# Reading the interface between a minibinder and an actinomycete enzyme

The target was an Actinomycetes enzyme of the catechol 2,3-dioxygenase-like lactoylglutathione lyase family, possibly a single domain of it. Its site consisted of β-strands and neighboring loops, with a mixture of hydrophobic side chains, charged groups and exposed backbone.

Target sequence: MPTMRAFSHVTLTVTDLEASIAWYVQALGMRRGPDMSGTGWRRTLMLAESGVVIGLQAHDRTPDNDRFDETRVGLDHISIACKDRAEIEAWLADLDGKGVPHSSVSPEPANVATCKDPDGIVIEFFAPRST

Starting minibinder, 94 residues: GENVREKIREKFSDKPEEAQELIDELFEEFKEEGIDVDKLTEEELQEALESMAGVGLGKILTKIMVILAPDDPEEGSKAMNRLLESIKEILREQ

The predicted pose of the binder on its target:
Amino acid sequence: MPTMRAFSHVTLTVTDLEASIAWYVQALGMRRGPDMSGTGWRRTLMLAESGVVIGLQAHDRTPDNDRFDETRVGLDHISIACKDRAEIEAWLADLDGKGVPHSSVSPEPANVATCKDPDGIVIEFFAPRST
Amino acid sequence: GENVREKIREKFSDKPEEAQELIDELFEEFKEEGIDVDKLTEEELQEALESMAGVGLGKILTKIMVILAPDDPEEGSKAMNRLLESIKEILREQ
């Protein structure tokens, strides 16, 4: 039986590729990686120094006014692993300095906060429960 | 895949030694995954980049970006994409 080794990446459909690239660079500190394309679609791989990869994909057929809805069958959120609550707070402070809206950190003992990308896609910052 | 690797090594020979080593590491990563770059089409190169991105290749590309443009992420991305385009150009000529 083979085993699952890791995610290679996750790819998110976005309505405005260049706007989303800029947001993931500015808000999350990612770097623009390889550009790719095929019939009716364009994709850019966003890279983090950690090795995390998020693909951003635009399709010609996606309506310009489409919006993410976590209650629609499909993706609910993406979770970024944090060491502890202090690292989540550091993320939120950084987002504050950039004017990026976000949630508060959950009440202890849970350690979670969120922000949303330009299409409303939920990005979660998550750490193990406080002891 | 020695032909593409040697042509890229020559084309980027004016870059810092650390960048040249990272470019060599990129080719070693393809080799470790059993991919002969010399035999790829452009489409197959694109597929390989996607499949390997999160299992090592993305880190190497990010390091190349940082070394080539340590104070300017946008220029680093452009430099990395020029490297990838150079590989595609060599493949088209084969």

Every structure and outcome here was computed, with no affinity measurements behind it.

In the starting model, the binder's helix 3 lay against target Ser8, His9, Met36 and Arg43. Helix 4 reached target Arg31, Pro34 and the loop around Glu49, while helix 5 followed the target strand from Arg32 to Pro34. All mutations were in the binder. Each variant was compared with the baseline, the best design up to that point.

## 1. Positions 50, 59 and 77

With aspartate in place of Glu50, arginine in place of Lys59 and glutamine in place of Ser77, predicted binding was far weaker. Glu50 had formed a salt bridge with target Arg43, while Lys59 and Ser77 had hydrogen-bonded to the target's backbone. The shorter aspartate may have struggled to reach its partner, but no reliable complex emerged to show this.

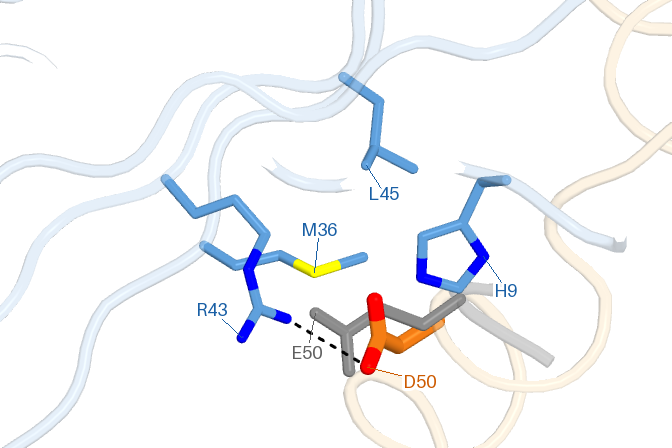
Aspartate (orange) in place of binder Glu50 (gray), with target His9, Met36, Arg43 and Leu45 in blue. Throughout, dashed lines are the polar contacts of just the one model drawn; a bond that most other predictions lack is treated as absent in the text.

## 2. Positions 56, 62 and 81

Proline in place of Gly56, alanine in place of Thr62 and glutamate in place of Asn81 together ranked far lower. Thr62 had touched target Glu49, and Asn81 had hydrogen-bonded to the backbone of target Gly33. Gly56 had no steady partner, though proline could have strained the backbone there. The binder's placement became uncertain, leaving the cause unresolved.

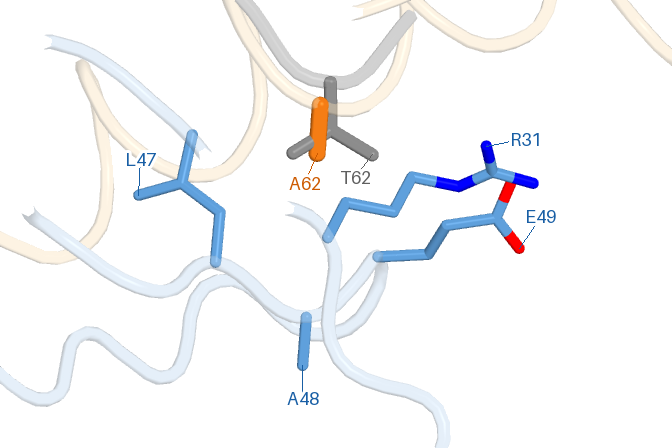
Alanine in place of binder Thr62, near target Arg31, Leu47, Ala48 and Glu49.

## 3. Position 61

Tryptophan in place of Leu61 was predicted to weaken binding. Leucine had rested against target Pro34, and the variant could not be docked with confidence. The bulky indole ring probably did not fit the space that leucine occupied.

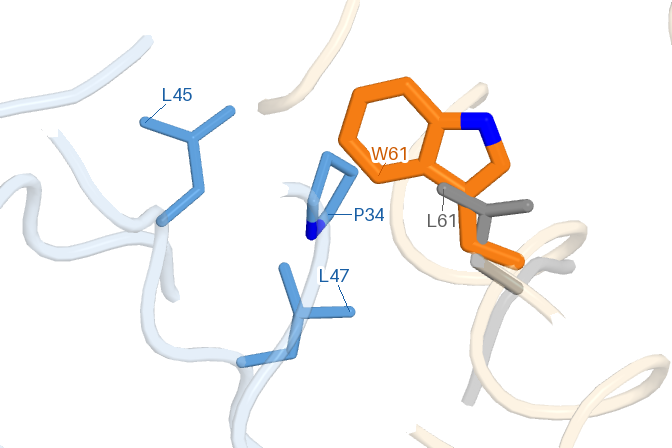
Tryptophan in place of binder Leu61, beside target Pro34, Leu45 and Leu47.

## 4. Position 46

Methionine in place of Gln46 left predicted binding about the same and was not kept. It preserved packing against target Met36 but lost glutamine's hydrogen bond to the backbone of target Ser37. Contacts made by binder Lys59, Leu61 and Asn81 also lapsed. The Ser37 bond therefore appeared dispensable.

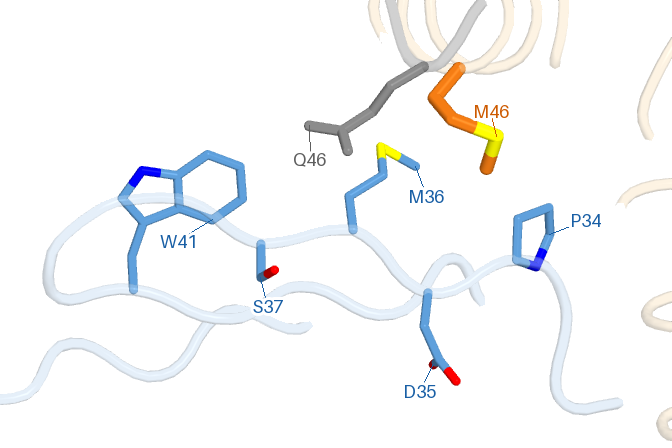
Methionine in place of binder Gln46, with target Met36, Ser37 and Trp41.

## 5. Positions 46, 49 and 51

The predicted effect of tryptophan in place of both Gln46 and Leu49, with tyrosine in place of Ser51, was strongly negative. Leu49 had only grazed target Met36 and Leu45, and Ser51 had made a backbone hydrogen bond to target Ser8. So much aromatic bulk may have crowded helix 3 off the target, although there was no dependable model to inspect.

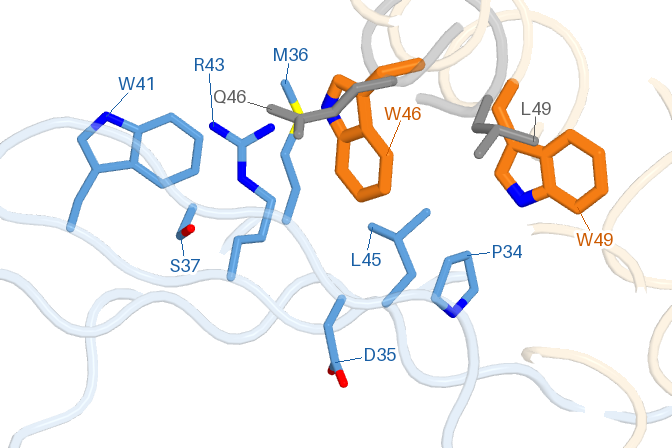
Tryptophans in place of binder Gln46 and Leu49, near target Met36, Trp41, Arg43 and Leu45.

## 6. Positions 49, 50 and 65

A variant with glutamate in place of Leu49, isoleucine in place of Glu50 and glutamate in place of Met65 ranked far lower. Its binding geometry was unresolved. Isoleucine could not preserve the salt bridge to target Arg43, and Glu49 would have put a charge near hydrophobic target Met36 and Leu45. Either might have hurt, as might losing Met65 from against target Arg31.

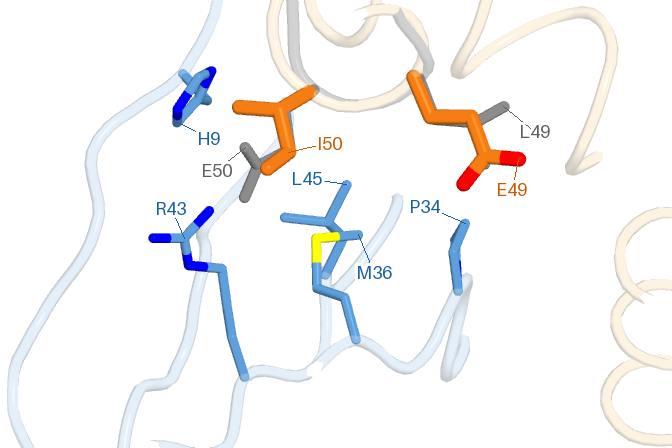
Isoleucine in place of binder Glu50 and glutamate in place of Leu49, with target His9, Met36, Arg43 and Leu45.

## 7. Positions 33, 50 and 53

Predicted binding was much weaker with leucine in place of Glu33, lysine in place of Glu50 and glycine in place of Ala53. Glu33 had merely brushed target Arg5. Lysine would have faced the like charge of target Arg43, while glycine removed the methyl group that met target Val53 and may have loosened the helix. Without a trustworthy complex, these remained possibilities.

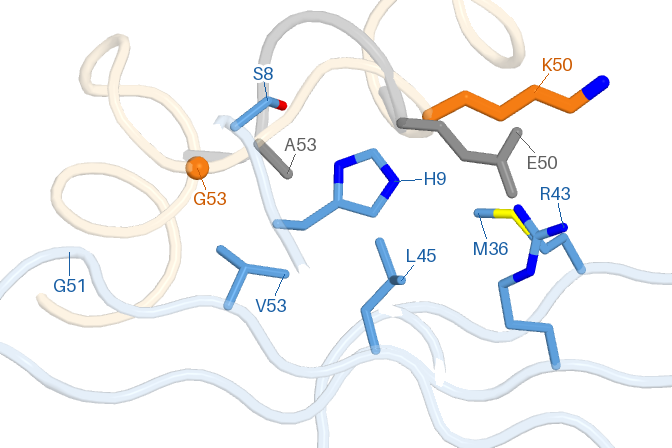
Lysine in place of binder Glu50 and glycine in place of Ala53, near target His9, Arg43 and Val53.

## 8. Positions 46, 55 and 77

Methionine in place of Gln46, glutamate in place of Val55 and leucine in place of Ser77 were predicted to weaken binding greatly. No convincing arrangement was found. Because the methionine had been neutral alone, suspicion fell on the other mutations or the combination. Val55 had leaned on target Arg5, and Ser77 had hydrogen-bonded to the backbone of target Arg32, which a leucine side chain cannot do.

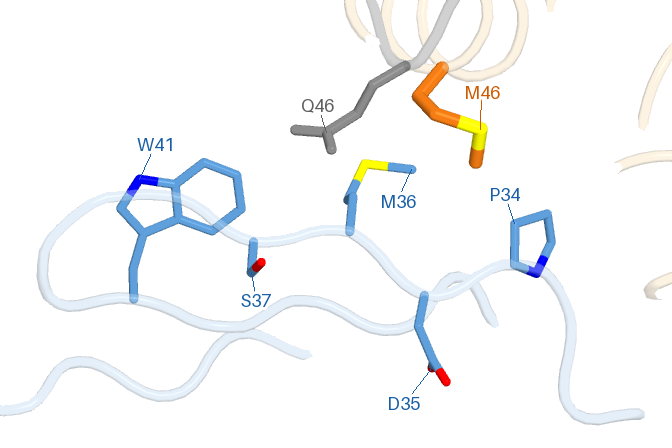
Methionine in place of binder Gln46, alongside target Pro34 through Ser37 and Trp41.

## 9. Position 55

With isoleucine in place of Val55, the ranking hardly moved, and the starting design remained the baseline. Although larger, isoleucine only skimmed target Arg5. Binder Pro73 gained contact with target Arg31, while binder Glu50 lost its backbone hydrogen bond to target His9. Extra hydrophobic bulk in this loop seemed to offer little.

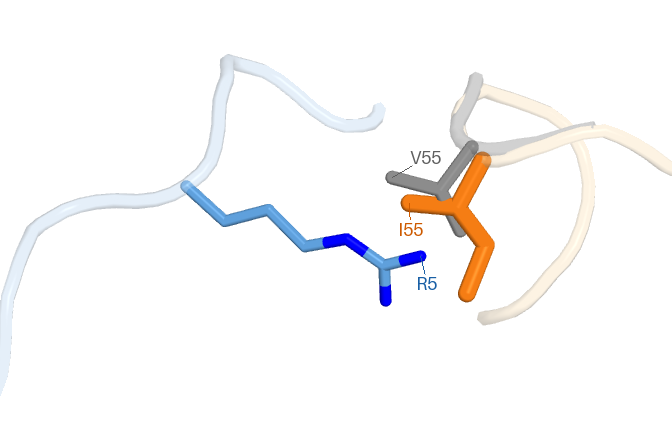
Isoleucine in place of binder Val55, next to target Arg5.

## 10. Position 46

Aspartate in place of Gln46 ranked higher and became the baseline. Like methionine, it kept contact with target Met36 and gave up the bond to target Ser37. Elsewhere, binder Ala53 gained packing against target His9, Leu61 met target Leu47, and Gly54 gained a backbone hydrogen bond to target Ser8. Binder Glu50 and Ser51 lost their backbone bonds to that target loop. The shorter, charged side chain may have let the binder settle differently.

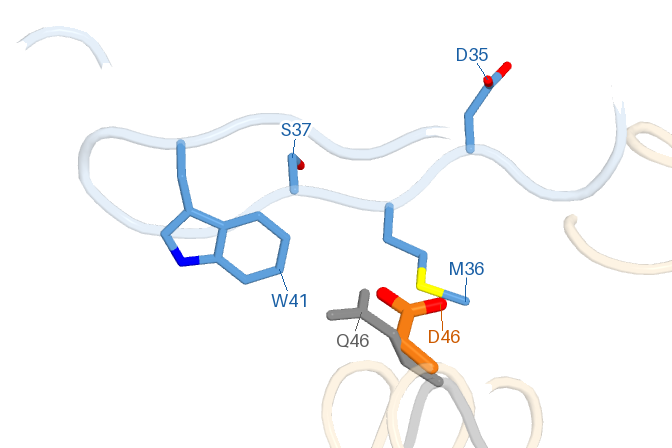
Aspartate in place of binder Gln46, with target Asp35, Met36, Ser37 and Trp41.

## 11. Position 62

Isoleucine in place of Thr62 was predicted to strengthen binding greatly and was carried forward with Asp46. Threonine had touched only target Glu49, whereas isoleucine also reached target Arg31, Leu47 and Ala48. Binder Lys59 picked up a hydrogen bond to the backbone of target Ser50 as well. Both threonine and isoleucine branch at the β-carbon, but isoleucine is longer and has no hydroxyl. It probably better covered a patch formed by target Leu47 and the carbon-rich stems of its charged neighbors.

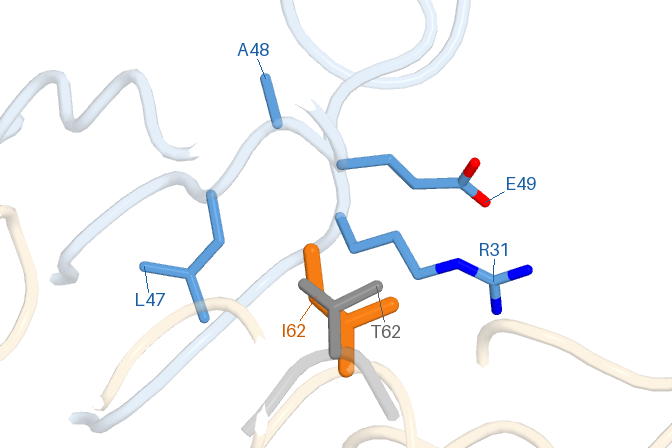
Isoleucine in place of binder Thr62, among target Arg31, Leu47, Ala48 and Glu49.

## 12. Positions 46, 53 and 62

Glutamine in place of Asp46, leucine in place of Ala53 and threonine in place of Ile62 had a large negative predicted effect. Gln46 recovered its bond to target Ser37, and Leu53 touched target His9, Leu45 and Val53. However, Thr62 reached only target Glu49, and binder Glu50 lost its contacts with target His9 and its packing against target Arg43. Undoing both accepted mutations could explain the drop, so leucine's own effect remained unknown.

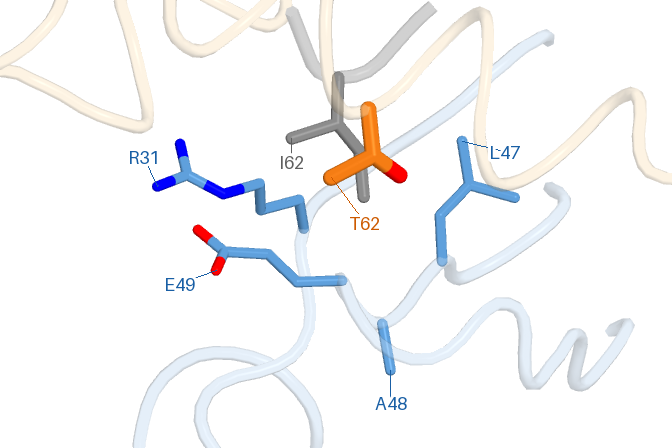
Threonine in place of binder Ile62, facing target Arg31, Leu47, Ala48 and Glu49.

## 13. Position 80

Predicted binding was essentially unchanged with isoleucine in place of Met80, and the baseline stood. Methionine had lain over target Gly33 and Pro34, whereas isoleucine found no lasting contact. Hydrogen bonds from binder Glu50 and Lys59 also disappeared. The contacts did not explain why these losses cost so little.

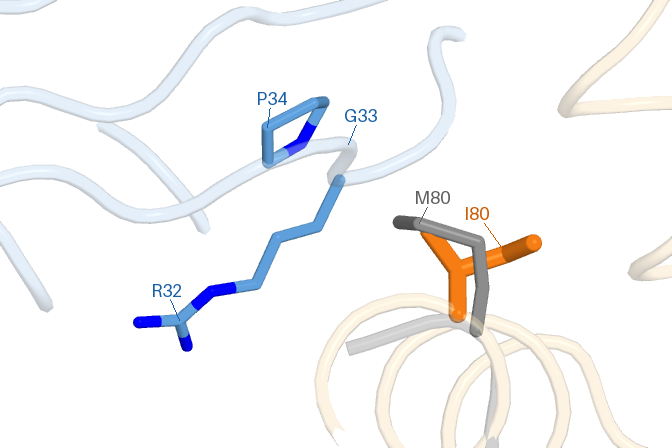
Isoleucine in place of binder Met80, near target Arg32, Gly33 and Pro34.

## 14. Positions 46, 50 and 65

With leucine in place of Asp46, serine in place of Glu50 and tryptophan in place of Met65, the design ranked far lower. In the baseline, Glu50 hydrogen-bonded to target His9 and paired with target Arg43. Serine lacked the reach and charge for that role, and tryptophan may have crowded target Arg31. The variant could not be placed reliably, and the effects were not separable.

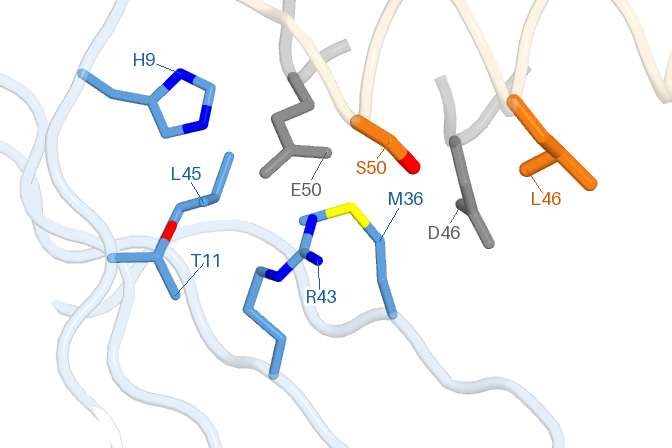
Serine in place of binder Glu50 and leucine in place of Asp46, with target His9, Met36, Arg43 and Leu45.

## 15. Positions 1, 55 and 82

Serine in place of Gly1, glycine in place of Val55 and glutamate in place of Arg82 had a positive predicted effect, and all entered the baseline. None of these positions steadily touched the target just before or after the change. Binder Asn81 gained packing against target Asp35, while Lys59 let go of target Ser50 and Gly51. The contacts offered no clear explanation, though altered loop flexibility or surface charge may have contributed.

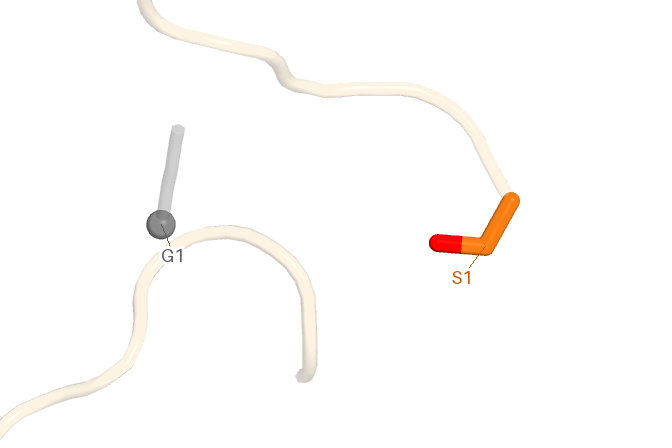
Serine in place of binder Gly1, with the old binder overlaid on the new pose and no target residue close enough to draw.

## 16. Position 62

Methionine in place of Ile62 ranked about level with the baseline, so isoleucine stayed. In this baseline, isoleucine contacted target Arg31, Leu47 and Glu49. Methionine kept these and added target Ala48, suggesting that the patch accepted either a branched or a flexible hydrophobic side chain of this size.

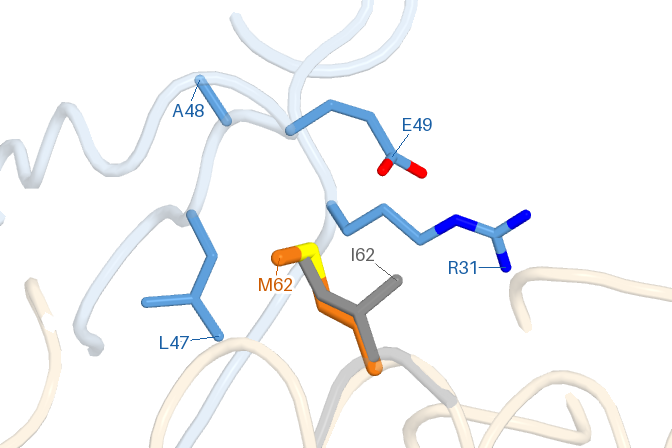
Methionine in place of binder Ile62, beside target Arg31, Leu47, Ala48 and Glu49.

## 17. Position 54

Leucine in place of Gly54 made predicted binding far weaker. Glycine had lightly touched target Gly51 and Val53, whereas leucine pressed against target Ala6 and Ser8. Binder Lys59 and Leu61 also gained packing, but Glu50 lost its hydrogen bond to target His9. The loop may have needed glycine's small size or backbone freedom, a loss that added contacts did not repay.

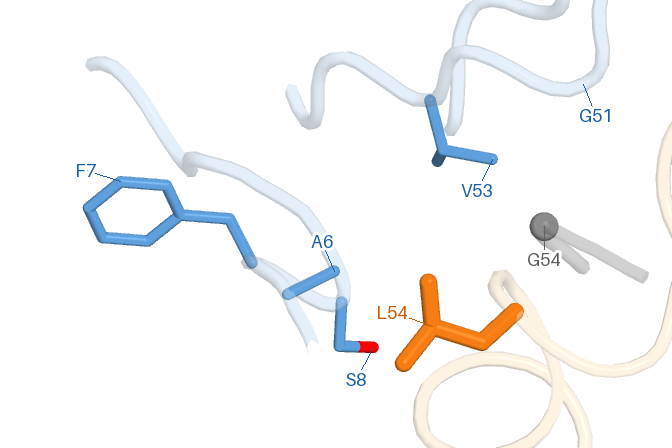
Leucine in place of binder Gly54, with target Ala6, Phe7, Ser8, Gly51 and Val53.

## The resulting design

The best design was variant 15, which carried Ser1, Asp46, Gly55, Ile62 and Glu82. It ranked far higher than the start, and its interface was predicted with confidence.

Final sequence: SENVREKIREKFSDKPEEAQELIDELFEEFKEEGIDVDKLTEEELDEALESMAGGGLGKILIKIMVILAPDDPEEGSKAMNELLESIKEILREQ

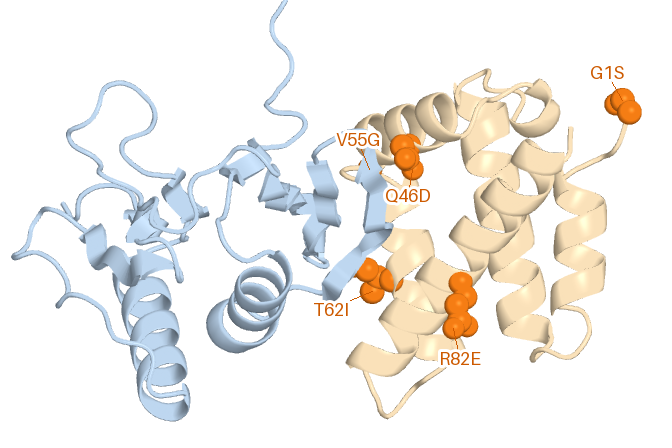
The whole final complex, with the target pale blue, the binder pale orange and side chains that differ from the start as orange spheres.

## What this target wants from a binder

The predictions most clearly favored a medium-sized hydrophobic side chain at binder position 62, either isoleucine or methionine, against target Arg31, Leu47 and Glu49. At position 46, beside target Met36, they preferred aspartate to glutamine, while methionine offered no gain.

They also appeared to favor glutamate at position 50, engaging target His9 and Arg43. Every variant that replaced it ranked far lower, although each carried other mutations too.

The rest of the modelled interface paired binder Ala53 with target Val53, Met65 with target Arg31, and hydrophobic Leu61, Met80 and Leu84 with target Pro34. Small polar Ser77 and Asn81 hydrogen-bonded to the target's strand backbone. Of these positions, only 61 and 80 were mutated alone, and 80 tolerated isoleucine.

The predictions argued against tryptophan at 61, leucine in place of the loop glycine at 54 and, as a combination, several large aromatics on helix 3. Overall, they favored modest changes in side-chain size that fitted the existing surface over added bulk.